# Fitting a nanobody to a strand edge and helix on a Leptospira DUF1508 protein

This site posed two chemical problems at once. The edge of a β-strand offered backbone groups that need precisely aligned hydrogen-bond partners, while the neighbouring helix presented aromatic and aliphatic side chains among charged ones. A binder had to pair with the strand and cover the nonpolar surface without burying an unpaired charge.

The target was a DUF1508 domain-containing protein from Leptospira, possibly just one domain of it, and the binder was a 126-residue nanobody. All structures and outcomes here were computed, and none was confirmed by experiment.

Target sequence: MKQYKSCLGVSELSNWKFFYKETSNGIYHFLGLRNSGNEVSYHGEGYDEVLSKCIEFAKIVEKNIQNI

Starting nanobody: QVQLQESGGGLVAAGGSLRLSCAASGNTSIIVAVGWYRQAPGKERELVASILILGDTYYADSVKGRFTISRDNAKNTVYLAMASLKPEDTAVYYCAAKRIAGRVELSPGDTEYDYWGQGTQVTVSS

Modelled complex:
Amino acid sequence: MKQYKSCLGVSELSNWKFFYKETSNGIYHFLGLRNSGNEVSYHGEGYDEVLSKCIEFAKIVEKNIQNI
Amino acid sequence: QVQLQESGGGLVAAGGSLRLSCAASGNTSIIVAVGWYRQAPGKERELVASILILGDTYYADSVKGRFTISRDNAKNTVYLAMASLKPEDTAVYYCAAKRIAGRVELSPGDTEYDYWGQGTQVTVSS
Repeated sequence: MKQYKSCLGVSELSNWKFFYKETSNGIYHFLGLRNSGNEVSYHGEGYDEVLSKCIEFAKIVEKNIQNI
Repeated sequence: QVQLQESGGGLVAAGGSLRLSCAASGNTSIIVAVGWYRQAPGKERELVASILILGDTYYADSVKGRFTISRDNAKNTVYLAMASLKPEDTAVYYCAAKRIAGRVELSPGDTEYDYWGQGTQVTVSS
């Protein structure tokens, strides 16, 4: 099993933790886990860009949590 | 519940242009990706283009440089502008949307879709 490494938490998303891995071809895979079990993931090149997108995706999930 | 309605298909000469529209209605706030698929007679359905809620886009190699996907959030509508059309672009074009879920992965090009429109025919004559 490939292991994820943890990221710094995002203060406005206190219910969420973020993790990442880098594949051998330089693609970053980010995983956001909510304490309720919800998950988001996103991948691409560039650590900071992909992390930012994964955080924004988690914000969208958070806003719509009543519909999930 | 999300409903998708395609429009803008028709008959066009090779080299011509069309713009397809995909109007979404119902609980559209849960949509995180929209894609256009096409299916020609006797062939598998293929993803042609997609746009993610954060703006990333994907295009199949066969349409790159000729097709453009775009979104108008105020109208809950996604467009596929098709230029330099070829007879091999002839197909039924389907709009599809991916909903937010308890576990959701967003990837341009490999997105699984939950809602589908009825399709609109595009016919490109030689």

Numbering runs sequentially along each chain and follows no antibody scheme. In the starting model, the binder's CDR3 ran along the target strand, with G102, V104 and L106 making backbone hydrogen bonds to target E39 and S41. CDR2 met target Y42 and the helix from K53 to I60, and CDR1 reached target F57, N64 and N67.

Each round was compared with the reference, meaning the best design up to that point. Mutations always refer to the binder.

## Round 1: E105->S

E105->S increased predicted affinity. The glutamate, in the strand-pairing part of CDR3, had only grazed target S41 and H43, whereas the serine hydrogen-bonded to S41. A short hydroxyl probably suited this close approach better than a long, charged side chain.

Elsewhere, binder D56 settled against target K53 and binder S107 against target H43, while binder I30 loosened from target N67. This design became the reference.

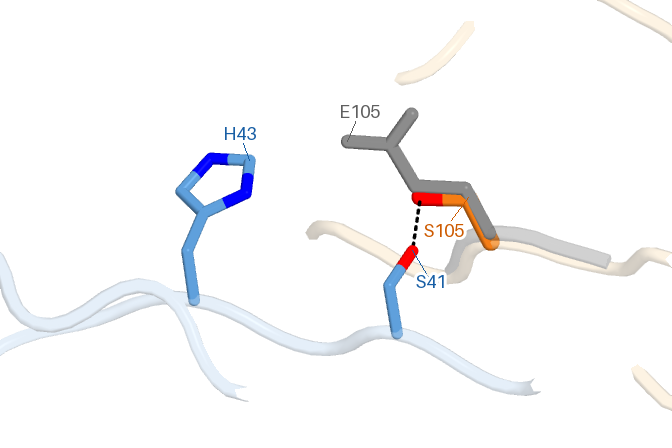
E105->S beside target S41 and H43, with the old side chain in gray, the new one in orange and target residues in blue. Dashes in these pictures mark polar contacts in a single prediction; some don't hold up in repeat predictions, and the text doesn't count them.

## Round 2: L106->N

L106->N was predicted to be strongly deleterious. This CDR3 leucine had served both halves of the site, its backbone bonding to target S41 and its side chain resting on target Y42 and F57. The variant could not be placed reliably, so its contacts were unknown. Asparagine is near leucine in size, but its polar amide was probably a poor match for aromatic rings.

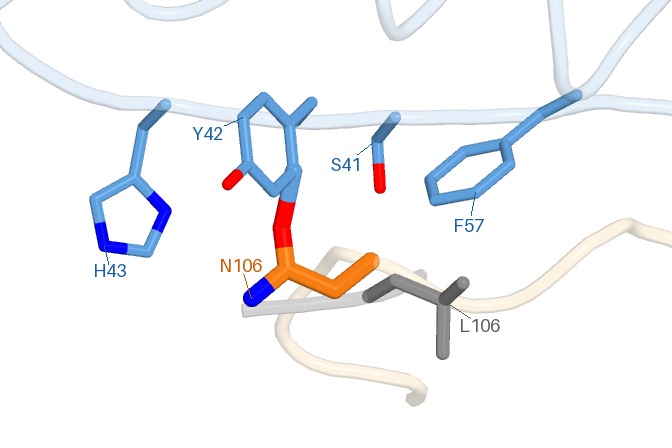
L106->N with target S41, Y42, H43 and F57.

## Round 3: R103->N/G109->H

R103->N/G109->H gave a poorer predicted binder. In CDR3, R103 had lain against target E39 and formed a salt bridge with it, while G109 had no consistent target contact. The new complex was too uncertain to interpret. Losing the positive charge may have mattered, but replacing glycine could also have restricted the loop, and the effects could not be separated.

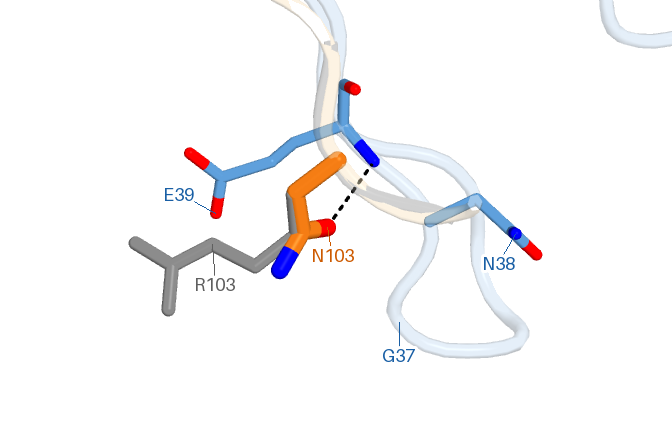
R103->N with target G37, N38 and E39.

## Round 4: L106->I

With L106->I, predicted affinity decreased. Isoleucine still touched target Y42 and F57, but the backbone hydrogen bond to target S41 was gone. Moving the branch onto the β-carbon may have shifted the main chain enough to disturb strand pairing, even though side-chain size and hydrophobicity were preserved.

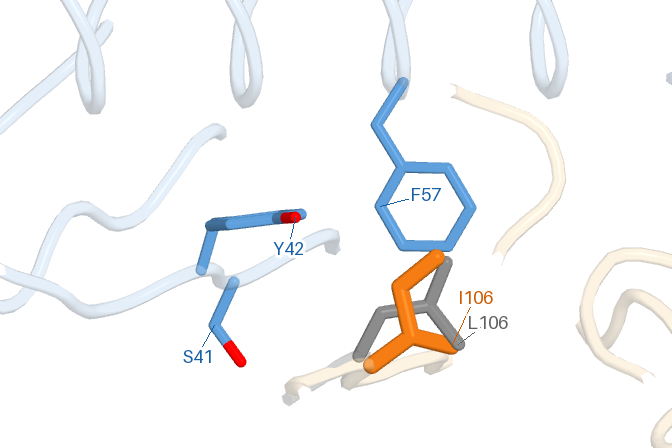
L106->I with target S41, Y42 and F57.

## Round 5: I30->N/I100->F

The pair I30->N/I100->F caused a large decrease in predicted affinity. I30 in CDR1 had been only marginally in touch with target N67, whereas I100 in CDR3 had nestled against target I60, V61 and I68. No dependable binding geometry emerged. A rigid phenyl ring crowding that aliphatic patch was a plausible cause, though neither mutation was tried alone.

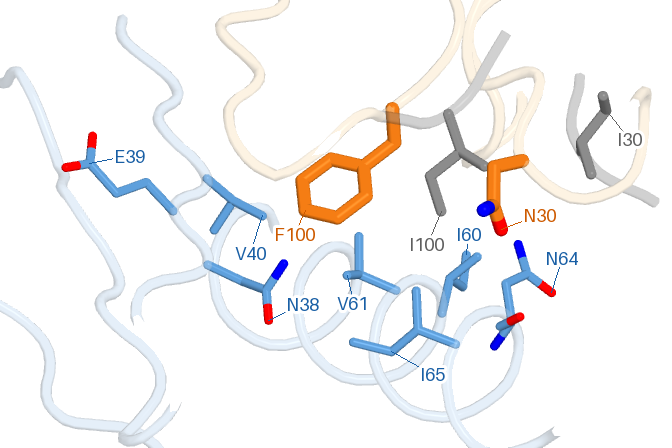
I30->N/I100->F with target N38, E39, V40, I60, V61, N64 and I65.

## Round 6: L106->W

L106->W made a much poorer predicted binder, and its position on the target was unresolved. Tryptophan might in principle stack with target Y42 and F57. Here, its indole was probably too bulky to take the leucine's place while the backbone stayed close to target S41.

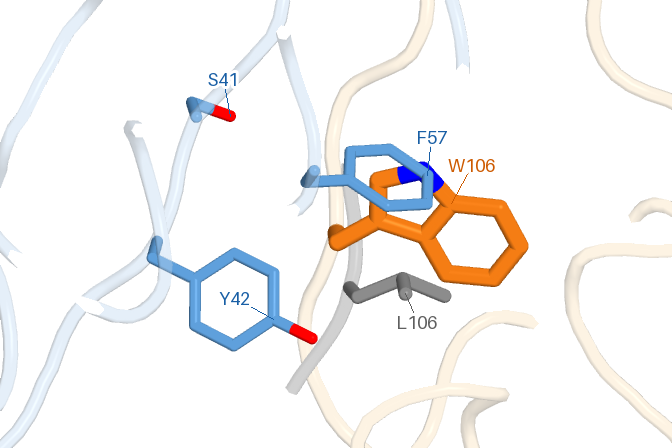
L106->W with target S41, Y42 and F57.

## Round 7: I53->L

I53->L was predicted to be deleterious. The CDR2 isoleucine had leaned on I60 in the target helix, and the leucine variant yielded no trustworthy contacts. Since the two residues are isomers, the result suggested a dependence on shape, either against the helix or within CDR2 itself.

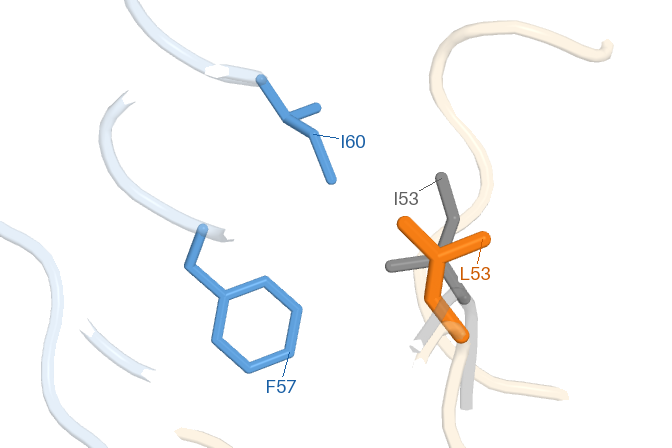
I53->L with target F57 and I60.

## Round 8: I100->V/S105->W

Predicted affinity decreased for I100->V/S105->W. Valine shortened the side chain that had covered target I60, V61 and I68, and tryptophan replaced the hydroxyl bonded to target S41 with a large ring system. The modelled arrangement was unreliable. Looser packing, crowding at the strand, or both could have been responsible.

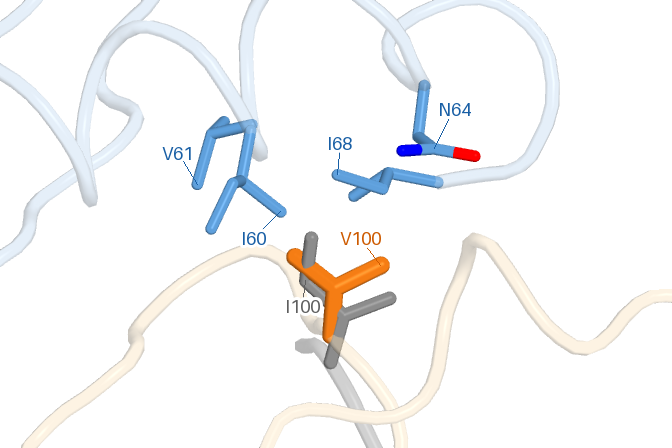
I100->V with target I60, V61, N64 and I68.

## Round 9: V32->I/L54->D

V32->I/L54->D was strongly deleterious in the prediction. V32 in CDR1 had touched target F57, and L54 in CDR2 had lain across target K53, E56 and F57. The variant's placement remained uncertain. Aspartate could have paired with K53, but it also removed nonpolar surface and risked repulsion from E56. The larger isoleucine may have added crowding at F57.

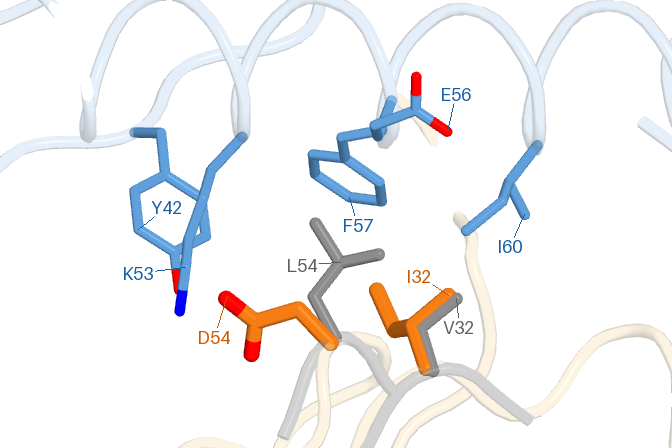
V32->I/L54->D laid onto the earlier design's pose, with target Y42, K53, E56, F57 and I60.

## Round 10: L54->G/L106->M

Combining L54->G/L106->M decreased predicted affinity sharply and left the docking unclear. Both leucines had contacted target F57, one from CDR2 and the other from CDR3. Glycine removed the first side chain entirely, and methionine made the second longer and more flexible. Coverage of the ring probably suffered, but this round could not show how methionine would have fared alone.

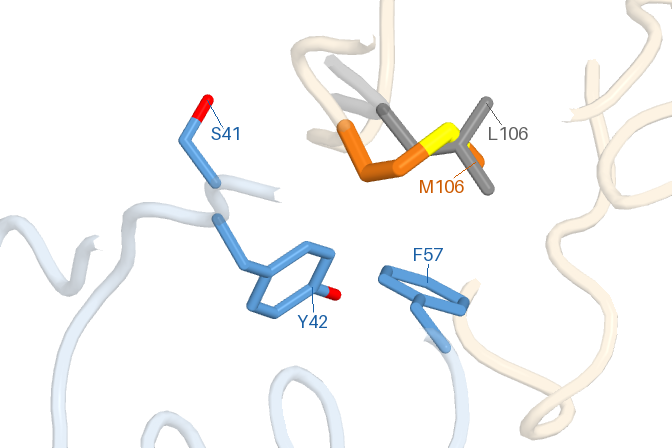
L106->M with target S41, Y42 and F57.

## Round 11: S29->R/I30->A

The CDR1 mutations S29->R/I30->A produced a poorer predicted binder. In the reference, S29 had only brushed target N64, and I30 target N67. The variant offered no reliable structure to compare, and those faint contacts did not explain the loss.

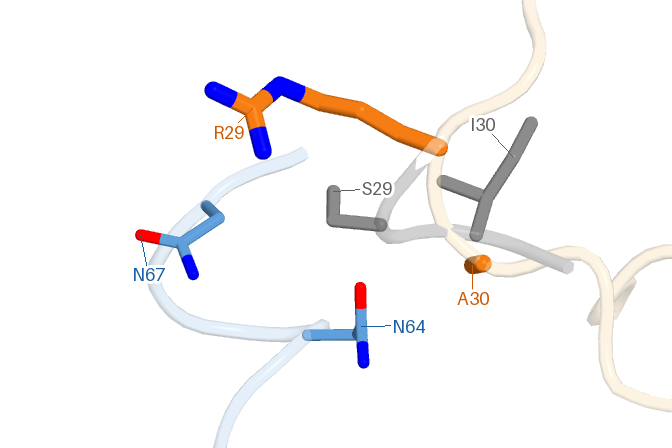
S29->R/I30->A with target N64 and N67.

## Round 12: L54->Y/S105->A

L54->Y/S105->A led to a steep decrease in predicted affinity, with no well-defined complex. Tyrosine introduced a bigger, flatter group where leucine had met target K53, E56 and F57, and alanine removed the hydroxyl that had bonded to target S41. Every replacement at binder position 54 had fared badly, which was consistent with a preference for leucine, but each had come with another mutation.

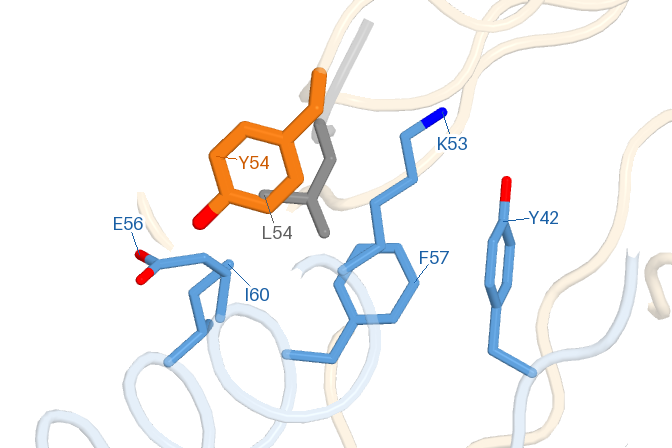
L54->Y with target Y42, K53, E56, F57 and I60.

## Round 13: L52->Y

On its own, L52->Y was predicted to be highly deleterious. L52 in CDR2 had sat against target Y42, and the variant could not be positioned with any certainty. The larger ring may have clashed with Y42 or displaced the neighbouring binder loops.

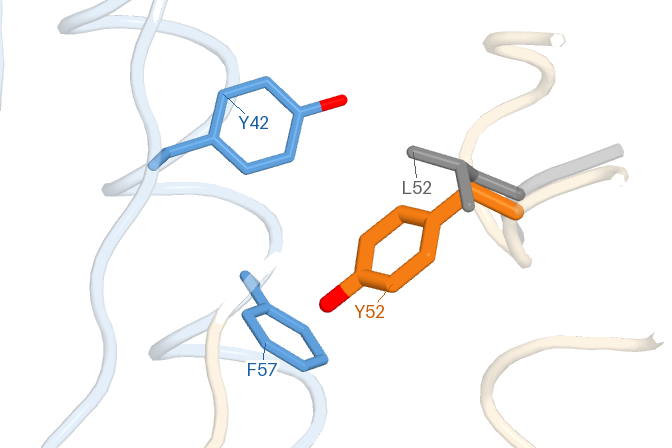
L52->Y with target Y42 and F57.

## Round 14: L106->V

L106->V decreased predicted affinity. Valine preserved the backbone hydrogen bond to target S41 and the contact with target F57, but no longer reached target Y42. Isoleucine had kept the rings and lost the bond, so of the residues tried here, leucine seemed best shaped to satisfy the strand and both aromatics together.

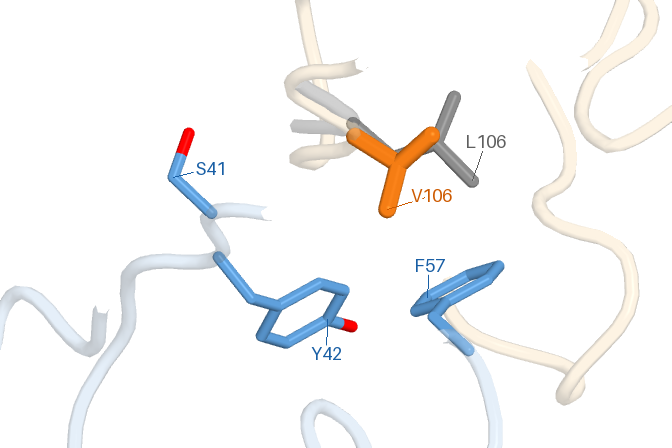
L106->V with target S41, Y42 and F57.

## Round 15: R103->K/S107->M

R103->K/S107->M was predicted to be beneficial. In CDR3, lysine retained arginine's contact and salt bridge with target E39. Methionine gave up serine's hydrogen bond to target H43 but still lay against that residue, perhaps covering its ring more fully.

Binder I30 also regained target N67, and binder L54 picked up target Y42. Neither mutation could be credited individually, and both were carried into the new reference.

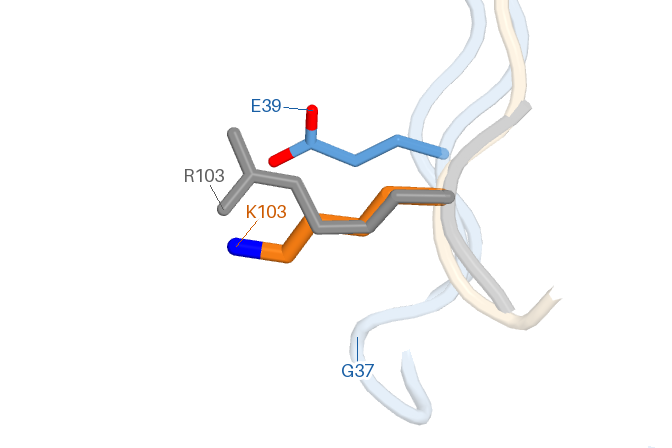
R103->K with target G37 and E39.

## Round 16: G102->R

G102->R brought a large increase in predicted affinity. The CDR3 glycine had contributed a backbone hydrogen bond to target E39. Arginine kept that bond and added contact with target G37, although binder I100 lost touch with target I60.

No salt bridge appeared for the arginine, so the benefit may have come from extra surface contact or from a less flexible backbone at the start of the paired strand. This design became the reference.

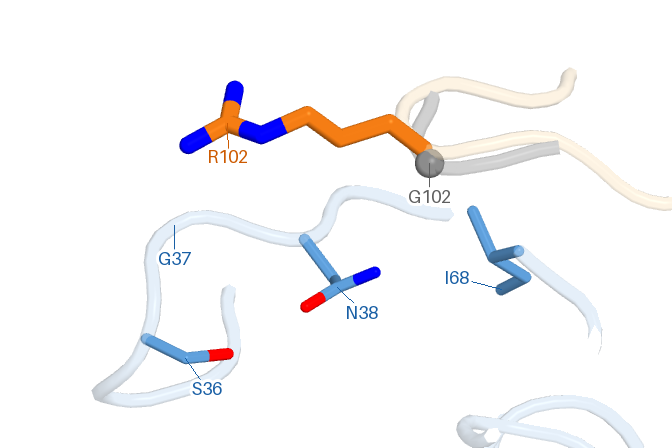
G102->R with target S36, G37, N38 and I68.

## The resulting design

The best design overall came from round 16 and carried G102->R/R103->K/E105->S/S107->M, all in CDR3. It was a far better predicted binder than the starting nanobody, and its interface was modelled with confidence.

Final nanobody: QVQLQESGGGLVAAGGSLRLSCAASGNTSIIVAVGWYRQAPGKERELVASILILGDTYYADSVKGRFTISRDNAKNTVYLAMASLKPEDTAVYYCAAKRIARKVSLMPGDTEYDYWGQGTQVTVSS

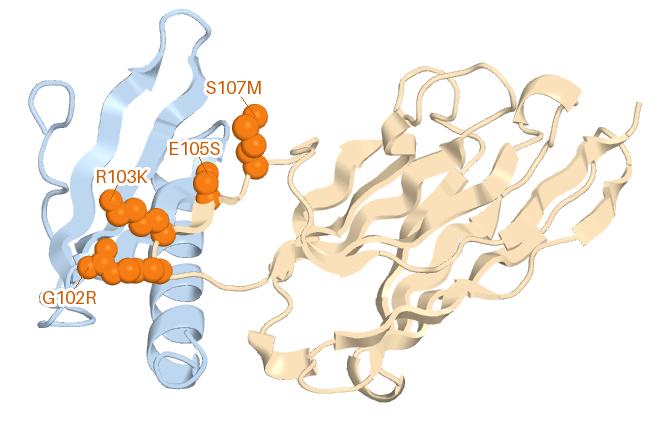
The whole final complex, with the target in pale blue, the binder in pale orange and the side chains that differ from the start as orange spheres.

## What this target wants from a binder

The predictions favored a CDR3 paired with the target strand, using the backbones of binder residues 102, 104 and 106 to engage target E39, S41 and H43. Along that stretch, they favored arginine at 102 beside target G37 and a small hydroxyl at 105 for target S41. A positive residue at 103 paired with target E39, and methionine at 107 covered target H43, with the lysine and methionine supported only as a pair.

On the nonpolar surface, the models favored closely fitted aliphatic residues. Binder L106 was the clearest case, spanning target Y42 and F57, while binder V32, L54 and V104 also surrounded F57. Binder I53 covered target I60, and binder I100 met target V61 and I68. Around the rim, binder D56 bonded to target Y42 and K53, binder S29 to target N64, and binder R99 to the backbone of target N67.

The predictions argued against polar, bulky or β-branched replacements at binder position 106, tyrosine at 52 and leucine at 53. Changing L54 or I100, or removing the charge at 103, also looked risky, though that evidence came only from paired mutations. Overall, they favored preserving the aliphatic core and refining the side chains along the paired strand.